Interviewer: The target is a BppU N-terminal domain-containing protein, with this sequence: MKRALIQSVKVTPYTSEDAINREGFLSGILAVKVGSPSGSPTGMAVKLTITESDQQSTGYAPVKDKLVCVGNAPLDDAGVISVTTDAAGGELVNFDLDLVGLKQYIKVKVEISCSGGSTPSCEATAALALGDASEVPV

The starting minibinder is: GINVKGFPSMYPFDNGDGGSTGLEIFLDKDNNPYAIVIDVDKETLEVGSDPRLFDVSTGEELSYSLLSDKELEEFEQKAREVVANQ

Structure prediction before any mutation:
């Protein structure tokens, strides 16, 4: 049976540490595009630091000891997870987010961790999609 | 068109109404980011209504006709596969 699927998925660019109002959504995807590195690193990882608050502008504290990034280890005591990526860069690394039980406002600090080479660095760009709305289908 | 650079992983969202949504964020050959959203019936694996295409940098919805027929077929096949394996 073919049906019209009603989906309210919205994809937006995400600047590191922007406040995310996740109200009404149970899950999300944070997609991180790893740029072209400089300094010829031999190791790279996408590092996320996730904080939460009941208020948009203040009161952010680490989300810790909770499995927010599905398929990975729980966030550590500082709200941090790190995922290895190809040191050549250019990959998209998607983070499947479980938002159940988090506070309304989330921030994600997005960083590329580089090692080896000579003064290595790499930029990241990110996009956010929120899904599994609590009132699906809308 | 957009000239898709590659077809990275597509990610499914469960809709709760018997469907699933495939989402892929991808680059064109100039490294501009886009997102495509494709709804798939979980029982029949048929692609639903028209795909939705977004410019990730602005959040603006674009016409999926900016993708070639070949590119669109690749994304739709990926959506069916990811939903089938969910």
């Amino acid at each position: 049976m073919k049906r019209a699927l009603i989906q309210s998925v919205k994809v937006t660019p995400y600047t590191s540490e922007d406040a995310i109002n996740r109200e009404g959504f149970l899950s999300g995807i944070l997609a991180v595009k790893v740029g072209s590195p400089s300094g010829s690193p031999t190791g790279m990882a996408v590092k996320l630091t996730i904080t939460e608050s009941d208020q948009q502008s203040t009161g952010y504290a680490p989300v810790k000891d909770k499995l927010v990034c599905v398929g990975n280890a729980p966030l550590d005591d500082a709200g941090v997870i790190s995922v290895t990526t190809d040191a050549a860069g250019g990959e998209l690394v998607n983070f499947d987010l479980d938002l159940v039980g988090l506070k309304q406002y989330i921030k994600v600090k997005v960083e590329i961790s580089c090692s080896g080479g000579s003064t290595p660095s790499c930029e990241a760009t990110a996009a956010l999609a929120l899904g599994d709305a609590s009132e699906v289908p809308v | 068109g957009i000239n898709v650079k590659g077809f990275p992983s597509m990610y499914p969202f469960d809709n709760g109404d018997g469907g699933s949504t495939g989402l892929e964020i991808f680059l064109d050959k100039d490294n501009n980011p886009y997102a495509i959203v494709i709804d798939v019936d979980k029982e029949t694996l048929e692609v639903g209504s028209d795909p939705r295409l977004f410019d990730v940098s602005t959040g603006e919805e674009l016409s999926y006709s900016l993708l070639s027929d070949k590119e669109l077929e690749e994304f739709e096949q990926k959506a069916r596969e990811v939903v089938a394996n969910q």

Designer: Every structure and binding outcome here is computed, not measured.

Interviewer: What is the net effect of V56A on the starting binder?

Designer: A predicted gain, so this variant becomes the parent sequence. Val56, in a binder loop, rests against target Ala127, whereas alanine only grazes that residue, Val11, Thr12 and Pro13. The binder shifts, adding contacts that include a hydrogen bond to target Asn94, while losing others, including one to Asp132. The benefit may come from that repositioning.

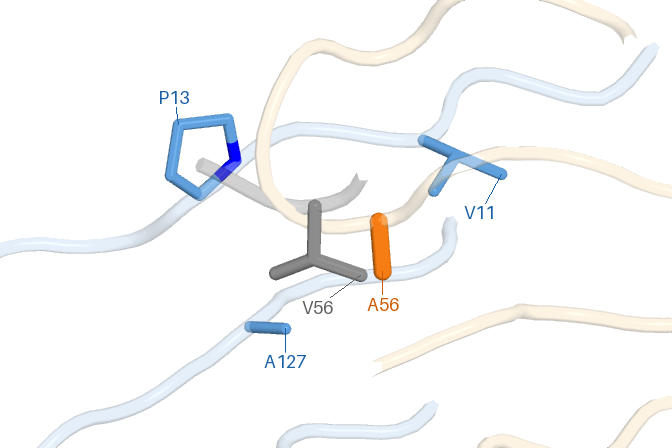
V56A, with the old side chain gray, the new one orange, and target Val11, Pro13 and Ala127 blue. The close-ups each come from a single predicted structure, whose polar contacts are dashed; the discussion ignores those that don't recur across predictions.

Interviewer: Would you expect S57T to destabilise the complex?

Designer: No, predicted stability stays about the same, and the parent sequence is kept. Serine and threonine at this loop position both just brush target Pro13, so the extra methyl group appears to add little.

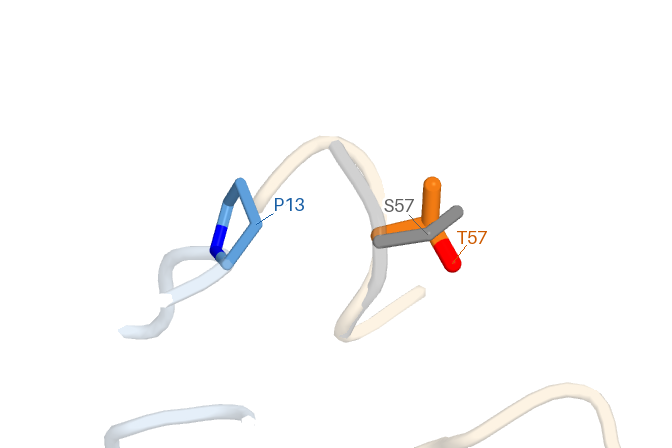
S57T beside target Pro13.

Interviewer: Judge S20Q with L23I: does binding drop?

Designer: Yes, it is predicted to drop. Both sit in the binder's second strand, where position 20 has no lasting target contact either way. Leu23 reaches target Ile29 and Ala129, but isoleucine keeps only Ile29, and binder Glu24 loses its hydrogen bond to target Asn94. Branching nearer the backbone may fit less well, though the two substitutions are not separated.

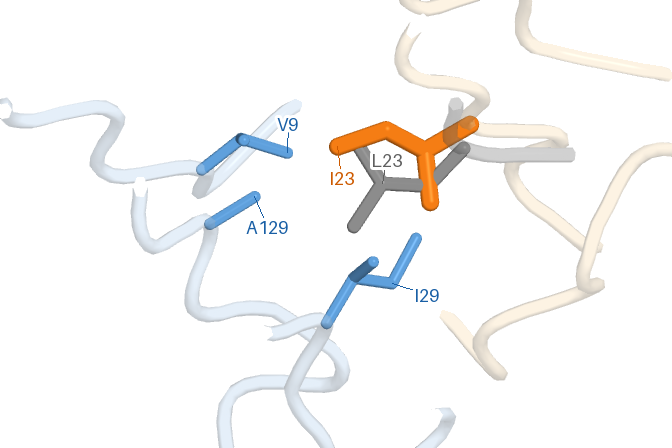
L23I with target Val9, Ile29 and Ala129.

Interviewer: Does V37L make a stronger or weaker binder?

Designer: Weaker, by prediction. In the third strand, leucine keeps valine's contact with target Val9 and adds Ile6. However, binder Leu23 leaves target Ala129, and the backbone hydrogen bond from binder Ile25 to target Asn94 disappears. The longer side chain may gain locally at the expense of the neighbouring strand.

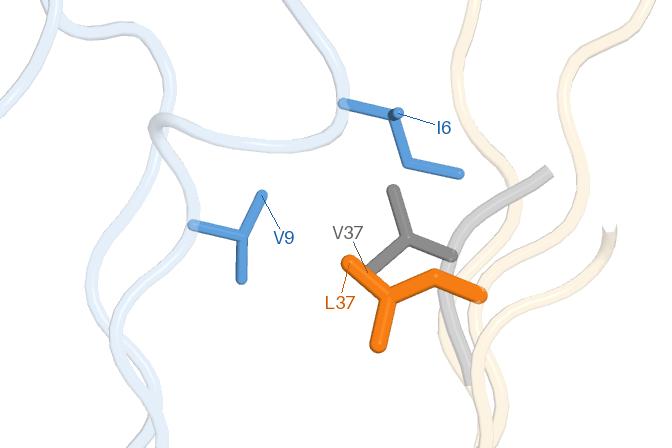
V37L with target Ile6 and Val9.

Interviewer: True or false: Y11V with I25M costs some binding.

Designer: True, predicted binding is lost. Tyr11, in the binder's first strand, hydrogen bonds to target Ser27 and lies against Ile29 and Asp96. Valine keeps the latter two but has no hydroxyl for the bond. In the second strand, Met25 trades target Ile29 for Leu128 and loses the backbone bond to Asn94 as the binder shifts. Either substitution could be responsible.

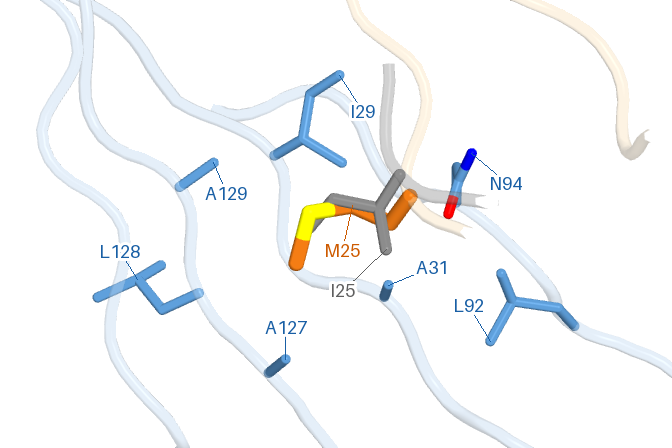
I25M amid target residues including Ile29, Ala31, Asn94 and Leu128.

Interviewer: Is F13D with S57V a gain, a loss or neutral?

Designer: A large predicted loss. In the parent sequence, first-strand Phe13 lies against target Gln7, Gly131 and Asp132, while binder Ser57 hardly meets the target. The variant cannot be placed reliably, so its contacts are unknown. Replacing an aromatic ring with a negative charge near target Asp132 is a plausible cause, but S57V may contribute.

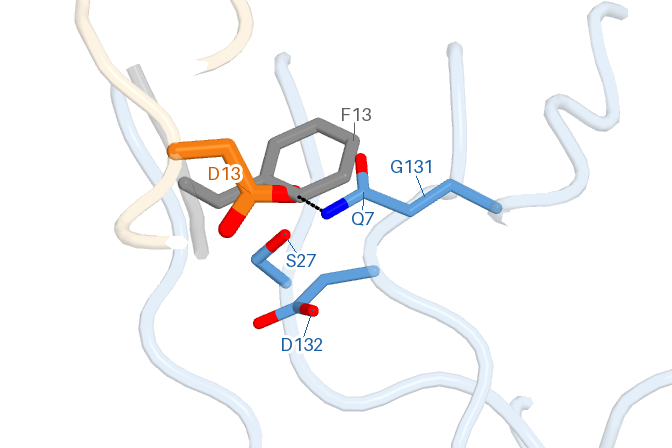
F13D with target Gln7, Ser27, Gly131 and Asp132.

Interviewer: What does A56S do to binding overall?

Designer: It brings a large computed loss. The loop alanine lightly touches target Val11, Thr12, Pro13 and Ala127, and with serine no dependable binding arrangement emerges. A hydroxyl may be costly beside this mostly nonpolar patch, although such light contacts do not explain the size of the effect.

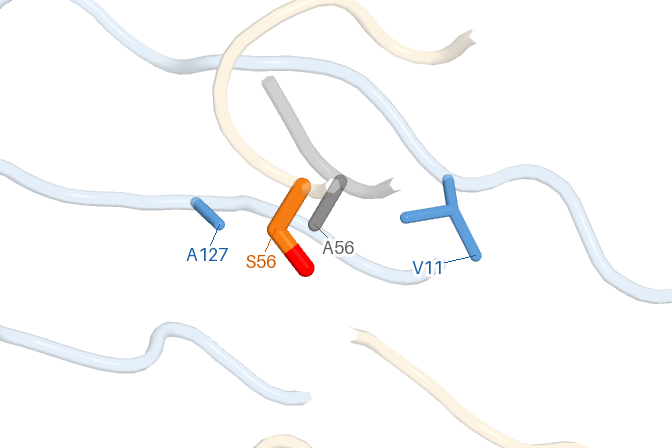
A56S near target Val11 and Ala127.

Interviewer: Would I25F with P33F destabilise the complex?

Designer: No, it is predicted to be much more stable, and this becomes the parent sequence. Phe25 keeps isoleucine's contacts with target Ile29, Ala31, Ala127 and Ala129 and adds Val11, though the backbone bond to Asn94 goes. In the binder's third strand, Pro33 has no steady partner, whereas Phe33 meets target Ala31, Lys33, Leu92, Thr125, Ala126 and Ala127.

Small alanines on the target's strands probably leave room for broad rings to bury nonpolar surface. Removing proline may also help the binder's strand. The binder shifts too, and neither substitution can take the credit alone.

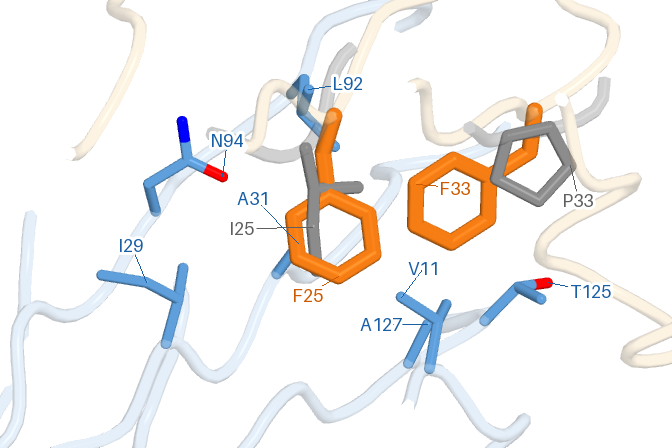
I25F and P33F with target Val11, Ile29, Ala31, Leu92, Asn94, Thr125 and Ala127.

Interviewer: Does binding drop with S20A?

Designer: No, it holds steady in the prediction, and the parent sequence stays. Neither serine nor alanine at this second-strand position engages the target consistently, so the hydroxyl seems dispensable.

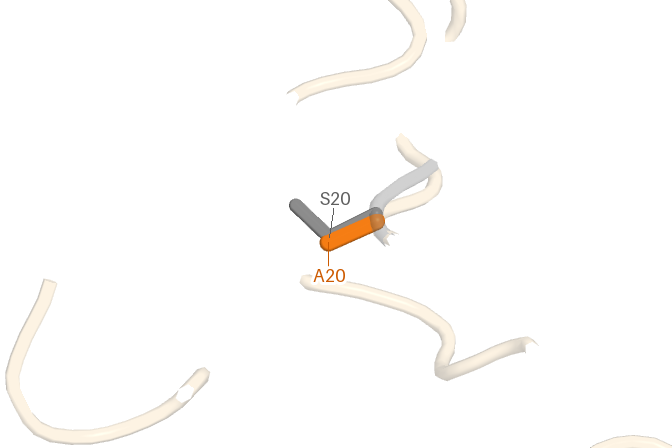
S20A, with no target residue close enough to be drawn.

Interviewer: Would you call the F25T variant stronger or weaker?

Designer: Weaker, as modelled. Of the ring's target partners, Val11, Ile29, Ala31, Ala127 and Ala129, threonine retains only Ala31. It adds a hydrogen bond to target Asn94, which apparently cannot repay the lost nonpolar coverage. This single substitution shows that position 25 matters in its own right.

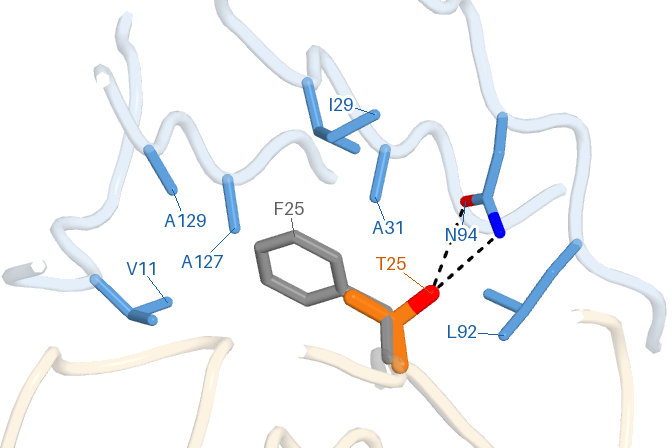
F25T among target residues including Val11, Ile29, Ala31 and Asn94.

Interviewer: True or false: A56L gives up some binding.

Designer: False; predicted binding is retained, with no gain to carry forward. The loop alanine now skims target Pro13, Ala126 and Ala127. Leucine settles against Ala127, while binder Tyr11 loses contact with target Asp96. A larger nonpolar residue is tolerated in this parent sequence, so the earlier V56A result does not simply mean that smaller is better.

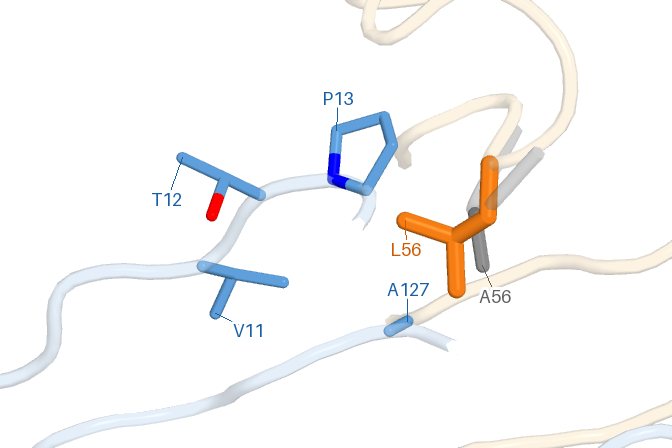
A56L with target Val11, Thr12, Pro13 and Ala127.

Interviewer: How would you label F54Y: gain, loss or neutral?

Designer: Neutral for computed binding, so phenylalanine stays. Phe54, in the binder's fourth strand, has no persistent target contact here, and tyrosine only just reaches target Gln7 and Val11. The added hydroxyl seems too peripheral to matter.

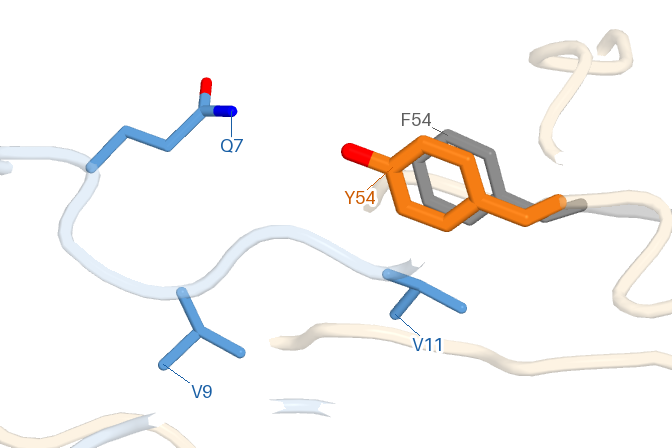
F54Y near target Gln7, Val9 and Val11.

Interviewer: What is the net effect of F33M with I36A?

Designer: A large loss in predicted binding. Both lie in the third strand. Methionine keeps target Ala31, Leu92 and Ala127 but gives up Lys33, Thr125 and Ala126, suggesting that a flexible chain covers this surface less well than a ring. Position 36 has no regular target contact before or after, yet trimming it could weaken the binder's own fold. The blame cannot be divided between them.

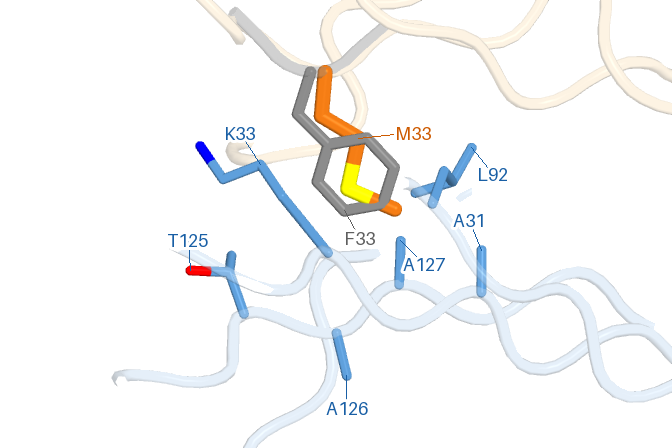
F33M with target Ala31, Lys33, Leu92, Thr125, Ala126 and Ala127.

Interviewer: Do you expect Y11D to destabilise the complex?

Designer: Yes, the modelled complex is less stable. Binder Tyr11 lies against target Ile29, Asn94 and Asp96. Aspartate keeps only the Ile29 packing and puts its negative charge close to that of Asp96. Repulsion and reduced coverage probably both contribute.

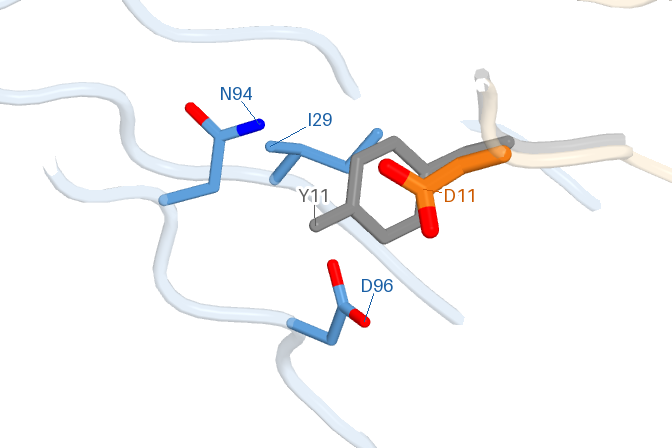
Y11D with target Ile29, Asn94 and Asp96.

Interviewer: Judge D41A: does binding fall?

Designer: No, it is expected to hold, and the parent sequence is unchanged. Neither residue at this third-strand position keeps in contact with the target, which fits the lack of effect from removing the charge.

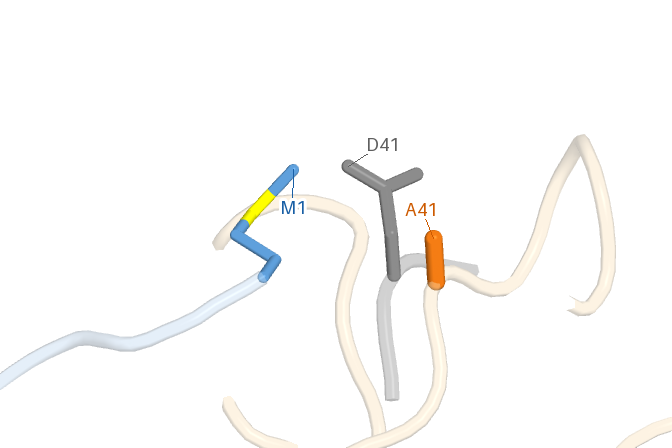
D41A with target Met1.

Interviewer: Is the binder stronger or weaker with D17E?

Designer: Neither; predicted binding is comparable, and the substitution is not kept. Asp17, in a binder loop, grazes target Lys2 and Ala4, while the longer glutamate rests against Ile6. That new contact brings no evident advantage.

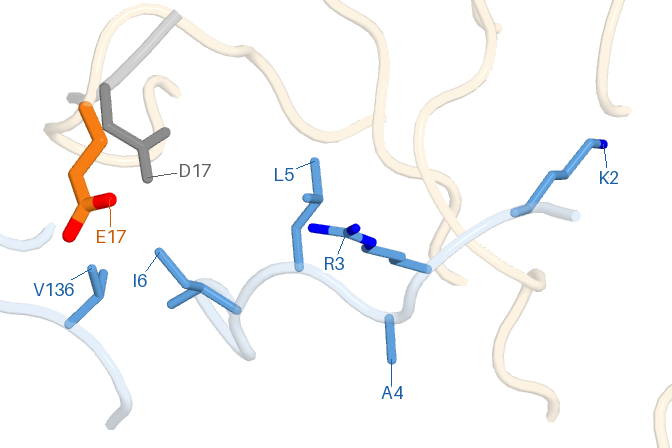
D17E near target residues including Lys2, Ala4 and Ile6.

Interviewer: Which design is best overall?

Designer: The variant carrying V56A, I25F and P33F, which is predicted to bind far better than the start and has a confidently modelled interface. Its sequence is: GINVKGFPSMYPFDNGDGGSTGLEFFLDKDNNFYAIVIDVDKETLEVGSDPRLFDASTGEELSYSLLSDKELEEFEQKAREVVANQ

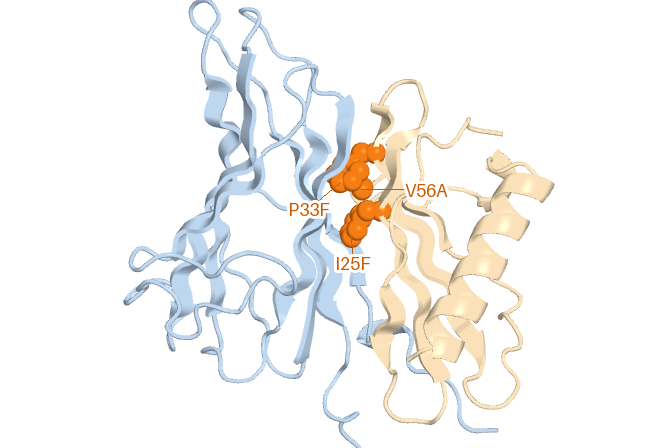
The whole final complex, with the target pale blue, the binder pale orange and the side chains that differ from the start as orange spheres.

Interviewer: What does this target want from a binder?

Designer: The predictions favor broad nonpolar coverage of the target's strands around Ile29, Ala31, Leu92, Ala127 and Ala129. Phenylalanines at binder positions 25 and 33 supply it, with Leu23 alongside. They also favor keeping the binder's first-strand aromatics, Tyr11 by target Asn94 and Asp96, and Phe13 by target Gly131 and Asp132. The evidence for positions 13, 23 and 33 comes from paired substitutions, so it is less direct. Around this core, binder Lys5, Asp14, Asn15 and Asn31 form modelled hydrogen bonds to target Gly90, Asp132, Ser8 and Lys33, respectively, though no variant substitutes them.

At binder position 56, the predictions favor alanine over valine, tolerate leucine and strongly disfavor serine. The single substitutions at 17, 20, 41, 54 and 57 make little difference. The other changes they argue against are acidic side chains near target Asp96 and probably Asp132, leucine at binder position 37, and trading the ring at 25 for a small polar residue, even one that gains a hydrogen bond.